The binder here is a nanobody, and it sat on a mixed greasy and positively charged face of its target: the end of a long helix, the segment just after it, and a nearby strand and loop. The target is the Activator of Hsp90 ATPase homologue 1/2-like C-terminal domain-containing protein from Proteiniclasticum. All structures and outcomes below were computed, none was measured, so whether any of these designs really binds is unknown.

Target sequence: MNKDAIKICVKLPAVTKTVYETMLDPTKICFWRVPKDMECTLHEFQPFVGGWIRISLTYLDDTQVGKTGEHTDTYHGRFMELKPYEKIVEELQFESAEESLKNRMTLTFLLEEIKEGTKLTVIHEGLPESISMKDNEQGWLEALEQLRKILLLKEETIL

Starting nanobody, the first reference: QVQLVETGGGLVQAGGSLRLSCAASGNVNSNMAYGWYRQAPGKQRELVAAIASSGRTVYADSVQGRFTISRDNAKNAVYLQMNSLTPEDTAVYFCNAVGFSPLRRGRLLEYWGQGTQVTVSS

The two are predicted to dock like this:
Amino acid sequence: MNKDAIKICVKLPAVTKTVYETMLDPTKICFWRVPKDMECTLHEFQPFVGGWIRISLTYLDDTQVGKTGEHTDTYHGRFMELKPYEKIVEELQFESAEESLKNRMTLTFLLEEIKEGTKLTVIHEGLPESISMKDNEQGWLEALEQLRKILLLKEETIL
Amino acid sequence: QVQLVETGGGLVQAGGSLRLSCAASGNVNSNMAYGWYRQAPGKQRELVAAIASSGRTVYADSVQGRFTISRDNAKNAVYLQMNSLTPEDTAVYFCNAVGFSPLRRGRLLEYWGQGTQVTVSS
């Protein structure tokens, strides 16, 4: 396990089935899985084991330099594990010519039923050393807040 | 557009209670969801409580059992009842509203109020 792991826990107002299905819904990825100051482009998102993932996050402020291009952070990978309503594991890599940014990252989502809905734990391991853990954590907090908002609007948040 | 106006903040002794109100106006509807967020000086804005369009609620761990969020769709109002207040609850409290955009197919529209100060003295 790499020392550069991020772990975040949030409560979501929906049962684990709804959360799981929302997180794996390609039509929802760019609403929530994006930091506040960026826009998201979904290139590939095949939610089955071995399925491809490819996403670009582009800074809205064109003075910012991305990890993989001028204003863009592009990454790709595969779904490694999908346990319905319980666990999602992705293996991801930034698309960069710079070798220090090519670390294989592991992204784990754990879903646990609680009285209020779902406790979601996000574990992001293997971040390149050049990437601030604080900035990456903030990006996840912003994304998870958007996920909560999507779930607040769904009619099936309680079964 | 939706405008949100918070009222009910103020100074209160530890152990006391306050009720915050948020009046929503403009293009509001019953499918909107609402939340109360707070921000203490030098800290990030954090969720305090949210209420889904379905009426389901969620609370931050730090306020669970002490705070109650509610909504009145007839009045387009959202409330936060805050009991057993402590100095750690001191912050600016913001009302938040979220809805799906009818014009941008599935896009979220988000609105914020100006905030109301809550100060809890020991």

On the target, the helix offered E145, R148, K149, I150 and L152, with L153 just beyond. K11, P13 and E116 lay to one side. In the starting model, the binder's CDR1 and CDR2 covered L152 and P13, while CDR3 reached K149, I150 and L153. Framework residue D61 made a salt bridge with the target's K11, and framework residues Y37 and L47 rested on E145 and R148. Each mutant below is compared with the reference of its moment.

Binding with F100L/G106R/E110Y, all in CDR3, was predicted to worsen. In the reference, F100 packed against the target's L153, G106 only brushed F31, and E110 paired its negative charge with K149. The mutant's modelled placement was too uncertain to read new contacts from. Losing the charge at 110 is a plausible cause, but three mutations came together, so none can be blamed alone. The reference stayed.

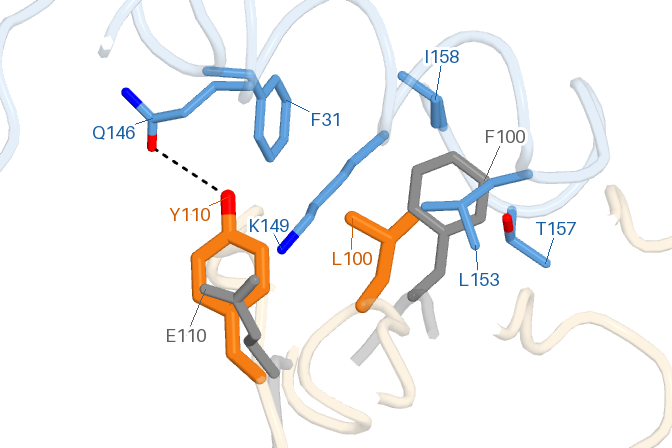
Close-up of F100L and E110Y, old side chains gray and new ones orange, near target residues F31, K149 and L153 in blue. Only one of the repeated predictions is pictured each time, with dashes for its possible hydrogen bonds; the text goes by what most predictions agree on, which may be fewer bonds.

E110Q left the binder's predicted hold on the target looser than the reference's. This was a single mutation in CDR3, at the residue that packed on K149 and formed a salt bridge with it. Glutamine is nearly the same size as glutamate but neutral, so the likely reason is the lost charge pairing. The model gave no reliable view of Q110 itself, and the reference stayed.

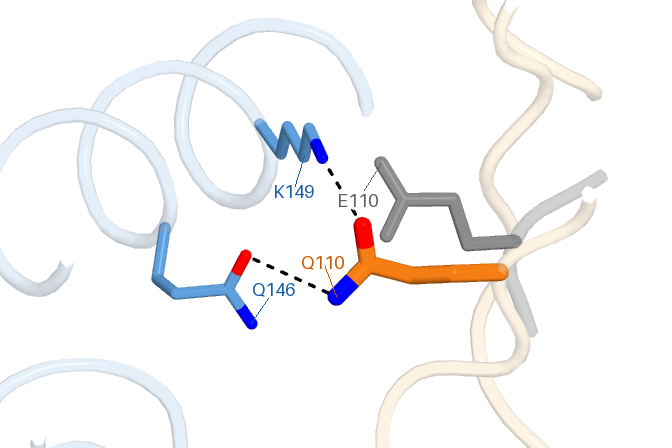
Close-up of E110Q beside target residues Q146 and K149.

Following V98Y/F100A/E110N, the complex was predicted to be less stable. V98 had packed on the target's K149 and F100 on L153, with E110 again paired to K149. Asparagine is neutral and alanine is much smaller than phenylalanine, so lost charge and lost greasy surface may both have contributed; the new contacts could not be placed with confidence. The reference was kept.

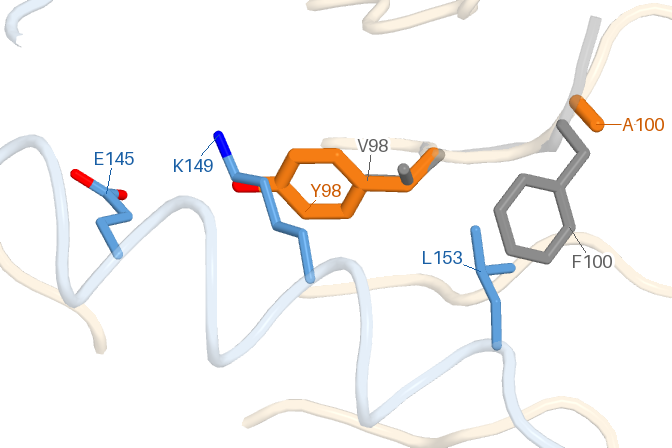
Close-up of V98Y and F100A, with the mutant laid onto the earlier design's pose, near target residues E145, K149 and L153.

The interaction between the target and the R56I mutant was predicted to suffer. R56, in CDR2, had packed on the target's P13 while its side chain hydrogen-bonded to the backbone of E116. Isoleucine can cover a proline but cannot make a side-chain hydrogen bond, which probably explains the loss. No dependable position emerged for I56, and the reference did not change.

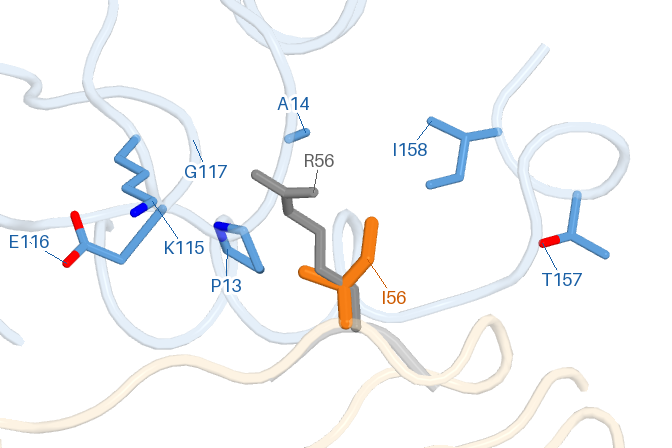
Close-up of R56I near target residues P13 and E116.

Binding-wise, the A33S mutant was predicted to be impaired. A33 sits in CDR1 and packed on the target's L152. Serine adds a polar hydroxyl against a greasy leucine, a likely mismatch, although the modelled contacts of S33 were too unsure to confirm it. A33 remained in the reference.

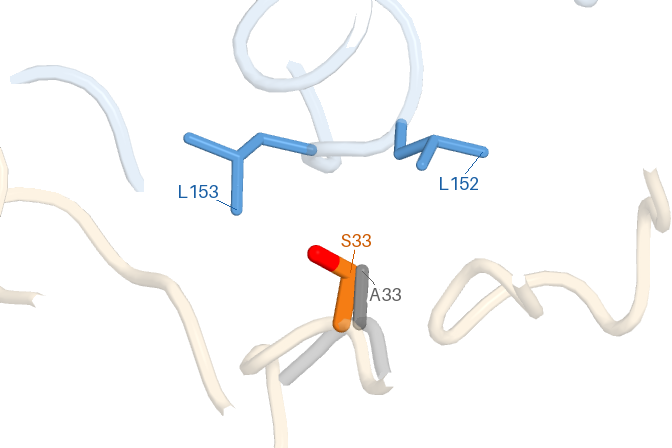
Close-up of A33S near target residues L152 and L153.

R56V/R107S/E110D vs. the reference: predicted weaker. The first mutation is in CDR2, the other two in CDR3. R56 had its hydrogen bond to the backbone of E116, R107 only grazed the target's F31, and E110 held K149. Aspartate keeps the negative charge, so charge loss at 110 was not the issue here; valine's inability to replace arginine's hydrogen bond may have been. The pose was unreliable and the mutations were not separated. The reference stood.

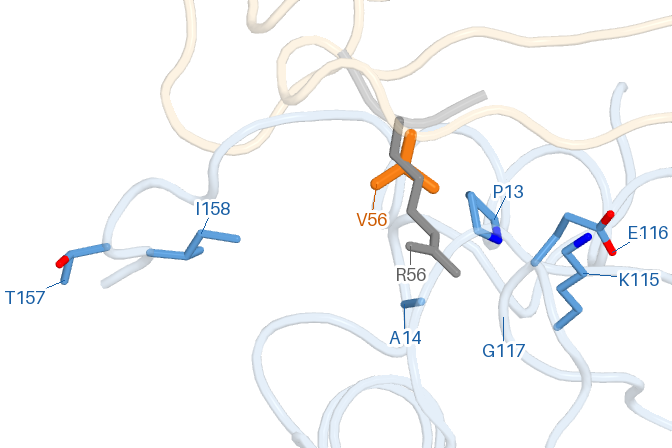
Close-up of R56V near target residues P13 and E116.

Binding with A33L, a single CDR1 mutation, was predicted to improve. A33 had touched only L152; L33 packed on the target's K149, L152 and L153. The binder also shifted: V58 gained packing on L152, while A50 and A52 lost theirs and S53 lost a backbone-to-backbone hydrogen bond with L152. The larger greasy side chain probably paid for those losses. A33L was carried forward into the new reference.

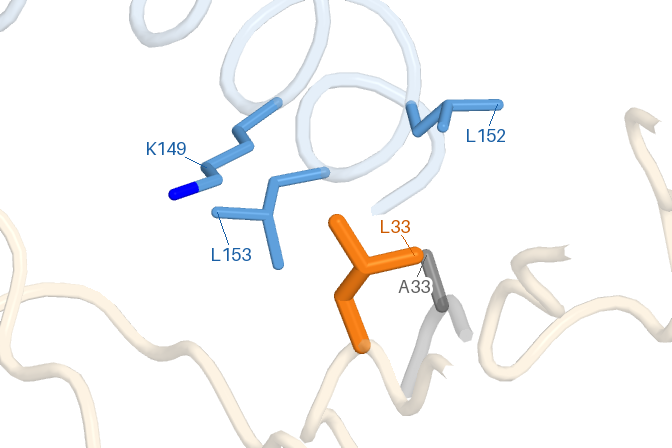
Close-up of A33L near target residues K149, L152 and L153.

S53R/L108V left the binder's predicted hold on the target far looser than the reference's. In the shifted pose, CDR2's S53 had no steady contact, while CDR3's L108 packed on the target's F31, K149 and I150. Valine is smaller and may have filled that greasy spot less well, but S53R changed at the same time and the mutant's pose was not trustworthy. The mutations were dropped.

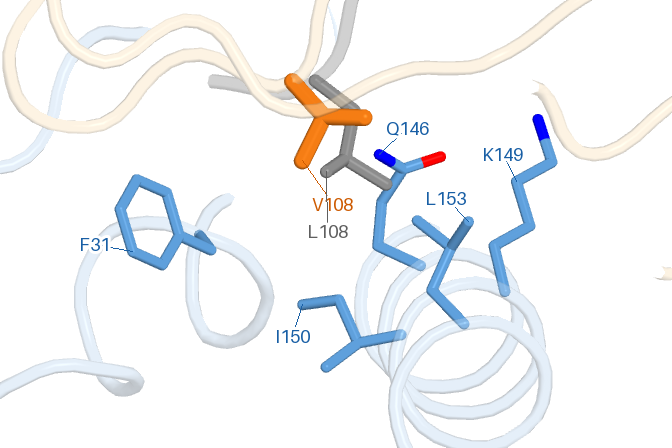
Close-up of L108V near target residues F31, K149 and I150.

Following S54T/L108W, the complex was predicted to be much less stable. S54, in CDR2, had packed on and hydrogen-bonded to the target's E155, and L108 filled the same spot between F31, K149 and I150. Tryptophan is far bulkier than leucine and may not have fitted there. Again the new contacts were unclear and the two mutations inseparable, so the reference stayed.

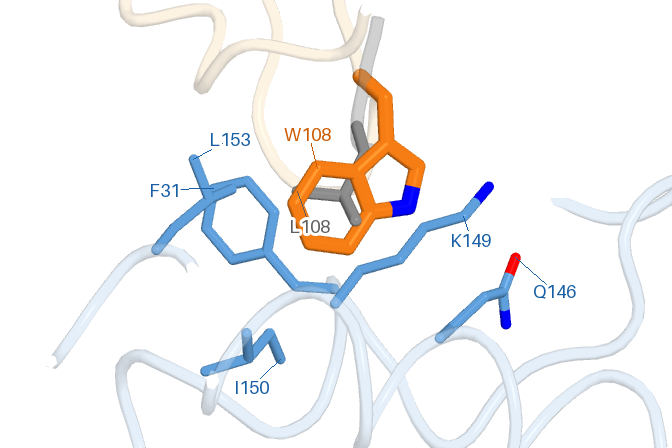
Close-up of L108W near target residues F31, K149 and I150.

The interaction between the target and the A52I/G106S mutant was predicted to suffer. This time the model was readable. In CDR2, A52 had only skimmed L152 and E155, and I52 packed on both. In CDR3, S106 grazed C30 and F31 just as G106 had. Yet R56 lost its packing on P13, perhaps because the bulkier neighbor disturbed CDR2. Local gains did not carry the day, and the reference was retained.

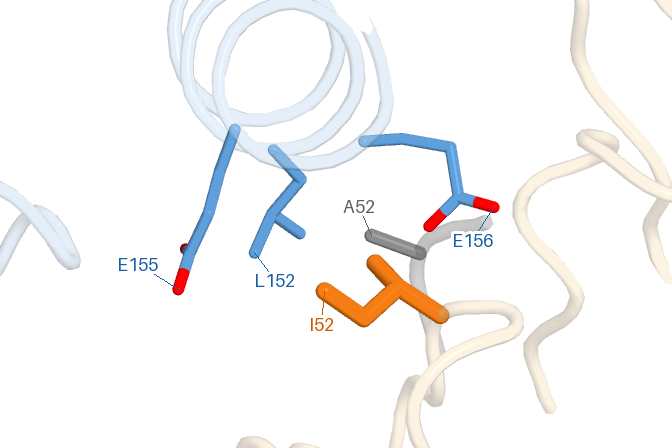
Close-up of A52I near target residues L152, E155 and E156.

Binding-wise, the R107M/E110W mutant was predicted to be badly impaired. Both mutations are in CDR3. R107 had lightly touched the target's F31, E39 and L60, and E110 had its salt bridge with K149. Both replacements are uncharged, and the missing partner for K149 is the likeliest trouble, though no firm pose backed this up. The reference was unchanged.

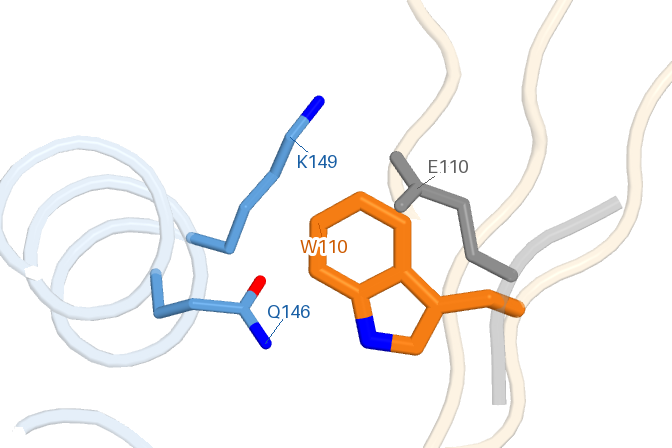
Close-up of E110W near target residues Q146 and K149.

S53D/G106R vs. the reference: predicted weaker. On paper the contacts grew. D53, in CDR2, formed a salt bridge with the target's K154, and R106, in CDR3, packed on C30 where glycine had barely reached. Nothing in the contacts explains the poorer result, and the reference stayed.

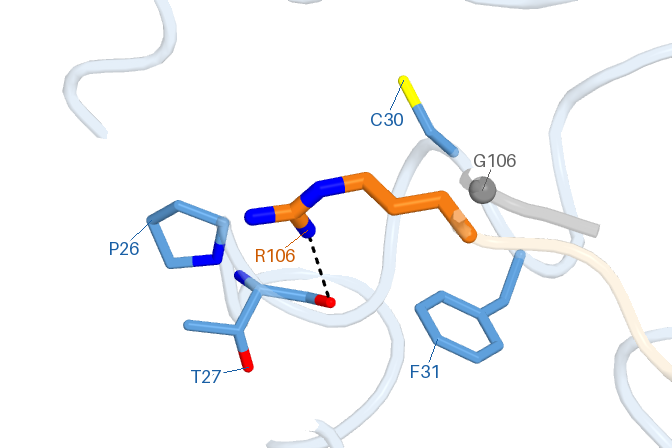
Close-up of G106R near target residues C30 and F31.

Binding with F100Y/G106Y, both in CDR3, was predicted to improve. Y100 kept the packing on the target's F31 and L153 and added E156. Y106 packed on C30 and F31, which G106 had only grazed, and A52 regained its packing on L152. Extra aromatic surface over this greasy patch is a reasonable explanation, with the credit shared between the two. Both were carried forward.

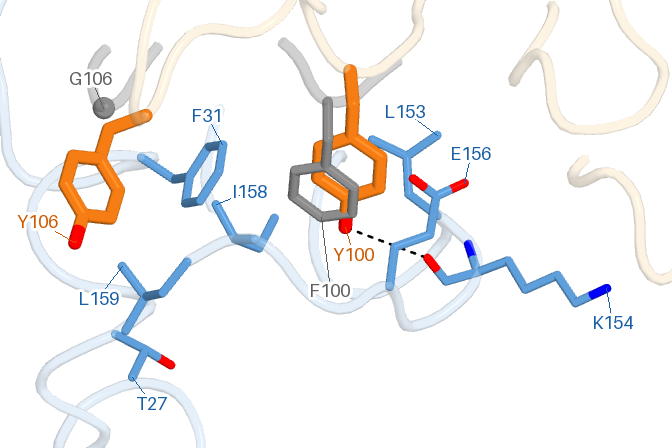
Close-up of F100Y and G106Y near target residues F31, L153 and E156.

N31D/V58D/E110D left the binder's predicted hold on the target tighter than the reference's. In CDR1, N31 had hovered near L153 and K154; D31 formed a salt bridge with K154. In CDR2, V58 had packed on P13 and L152; D58 kept P13, gave up L152 and formed salt bridges with K11 and R148. In CDR3, D110 held K149 as E110 had, and added K36. The binder's R104 also paired with the target's E39. Acidic side chains suit such a lysine- and arginine-rich surface, though the three were not tested apart. All became part of the reference.

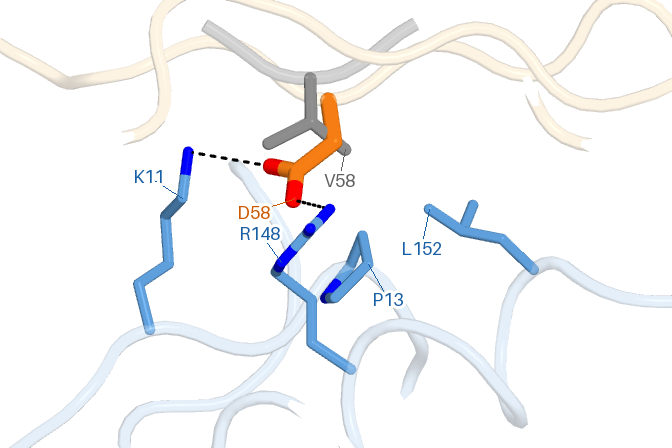
Close-up of V58D near target residues K11, P13, R148 and L152.

Following D31E/P102F, the complex was predicted to be less stable. E31 lost the salt bridge with K154 and ended up near the target's E156, a like charge that may have repelled it. In CDR3, P102 had made no steady contact, while F102 packed on F31 and I158. Elsewhere, R105 took over from R104 at E39, Y100 lost its hydrogen bond to the backbone of K154, and L108 traded L153 for Q146. The reference held its place.

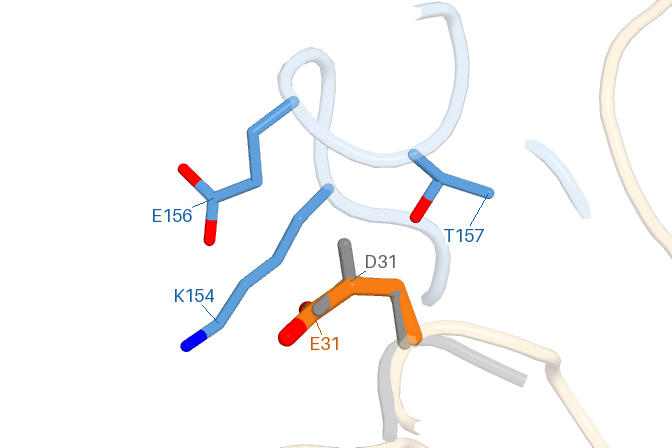
Close-up of D31E near target residues K154 and E156.

The interaction between the target and the Y59A/S101R mutant was predicted to suffer. Y59, in CDR2, had used its backbone to hydrogen-bond to K11, and A59 lost that contact. Alanine has a backbone too, so the loss hints at a local shift. In CDR3, position 101 touched nothing before or after. Y37, Q44 and Q64 gained contacts with E145, Q138 and E116, but Y100 lost its hydrogen bond to K154, R104 its salt bridge with E39, and L108 its packing on L153. The reference stayed.

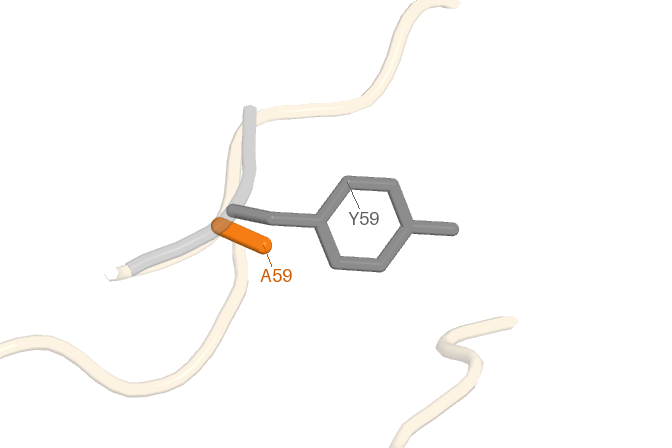
Close-up of Y59A, with no target residue close enough to be drawn.

Binding-wise, the R107K mutant was predicted to be essentially unchanged. In the reference, the side chain of this CDR3 residue hydrogen-bonded to the backbone of the target's M38; K107 did the same and reached the backbone of K36 as well. Both side chains are long, positive and able to hydrogen-bond, which probably explains the tie. The reference kept R107.

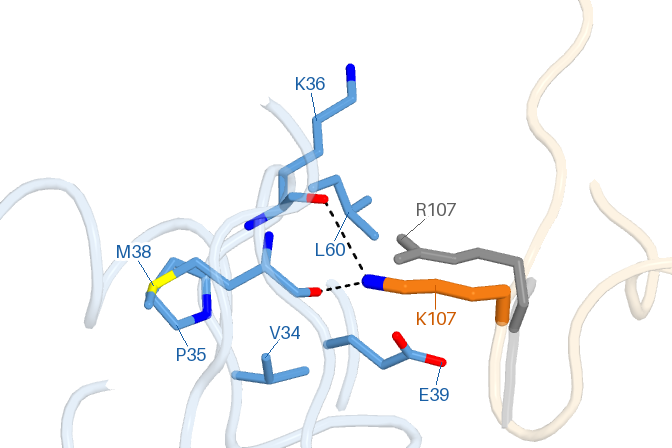
Close-up of R107K near target residues K36, M38 and E39.

R56V/D58E/Y106G vs. the reference: predicted weaker. R56 had hydrogen-bonded to the backbone of P13 and L151 and packed on L152, whereas V56 barely met L152. E58 kept the salt bridge with R148 but lost the one with K11. G106 gave up Y106's packing on C30 and F31. Lost polar and aromatic contacts fit the result, without showing which mattered most. The reference survived intact.

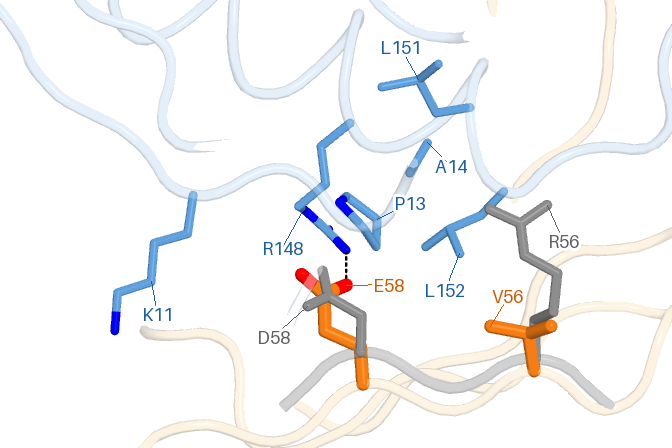
Close-up of R56V and D58E near target residues K11, P13, R148 and L152.

The overall best was therefore the N31D/V58D/E110D mutant, which also carried A33L and F100Y/G106Y. Its binding was predicted to be far better than the starting design's.

Final sequence: QVQLVETGGGLVQAGGSLRLSCAASGNVNSDMLYGWYRQAPGKQRELVAAIASSGRTDYADSVQGRFTISRDNAKNAVYLQMNSLTPEDTAVYFCNAVGYSPLRRYRLLDYWGQGTQVTVSS

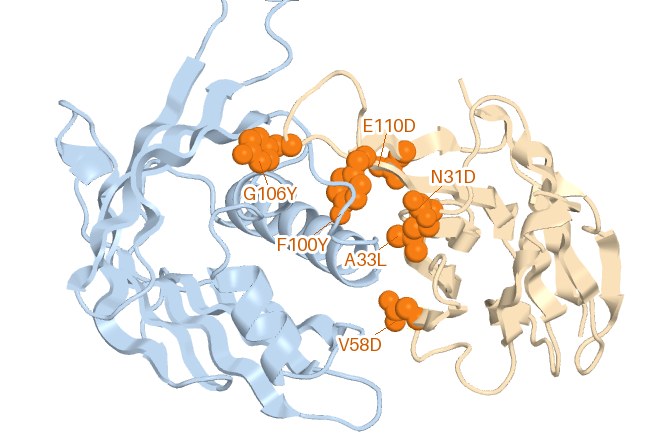
The whole final complex, target pale blue and binder pale orange, with the side chains that differ from the start shown as orange spheres.

So what does this target want from a binder? The predictions favor greasy side chains for the helix end and acids for the positive charges around it. The clearest single-mutation lesson is at 33, where leucine beat alanine and serine lost to it. At 110, the predictions favor an acid facing K149: neutral glutamine lost on its own, and every other neutral residue sat in a losing mutant. Aspartate there appeared in one losing and one winning combination, so its edge over glutamate is unproven. At 56, arginine looks worth keeping, since isoleucine alone was worse and valine appeared only in losing combinations.

The rest carries more doubt, because mutations came together. Aspartate at 31 and 58 suited K154, K11 and R148, and glutamate at either place came with a loss. Tyrosine at 100 and 106 suited the patch around F31, C30 and L153, while smaller residues at either position, or arginine at 106, showed up only in losing mutants. Leucine at 108 seems the right size, with valine and tryptophan both in much weaker designs. At 107, lysine served as well as arginine. The things to avoid are neutralizing the acid at K149, swapping out R56, and assuming that an added contact means better binding: A52I and S53D each gained one in mutants that were still predicted to be worse.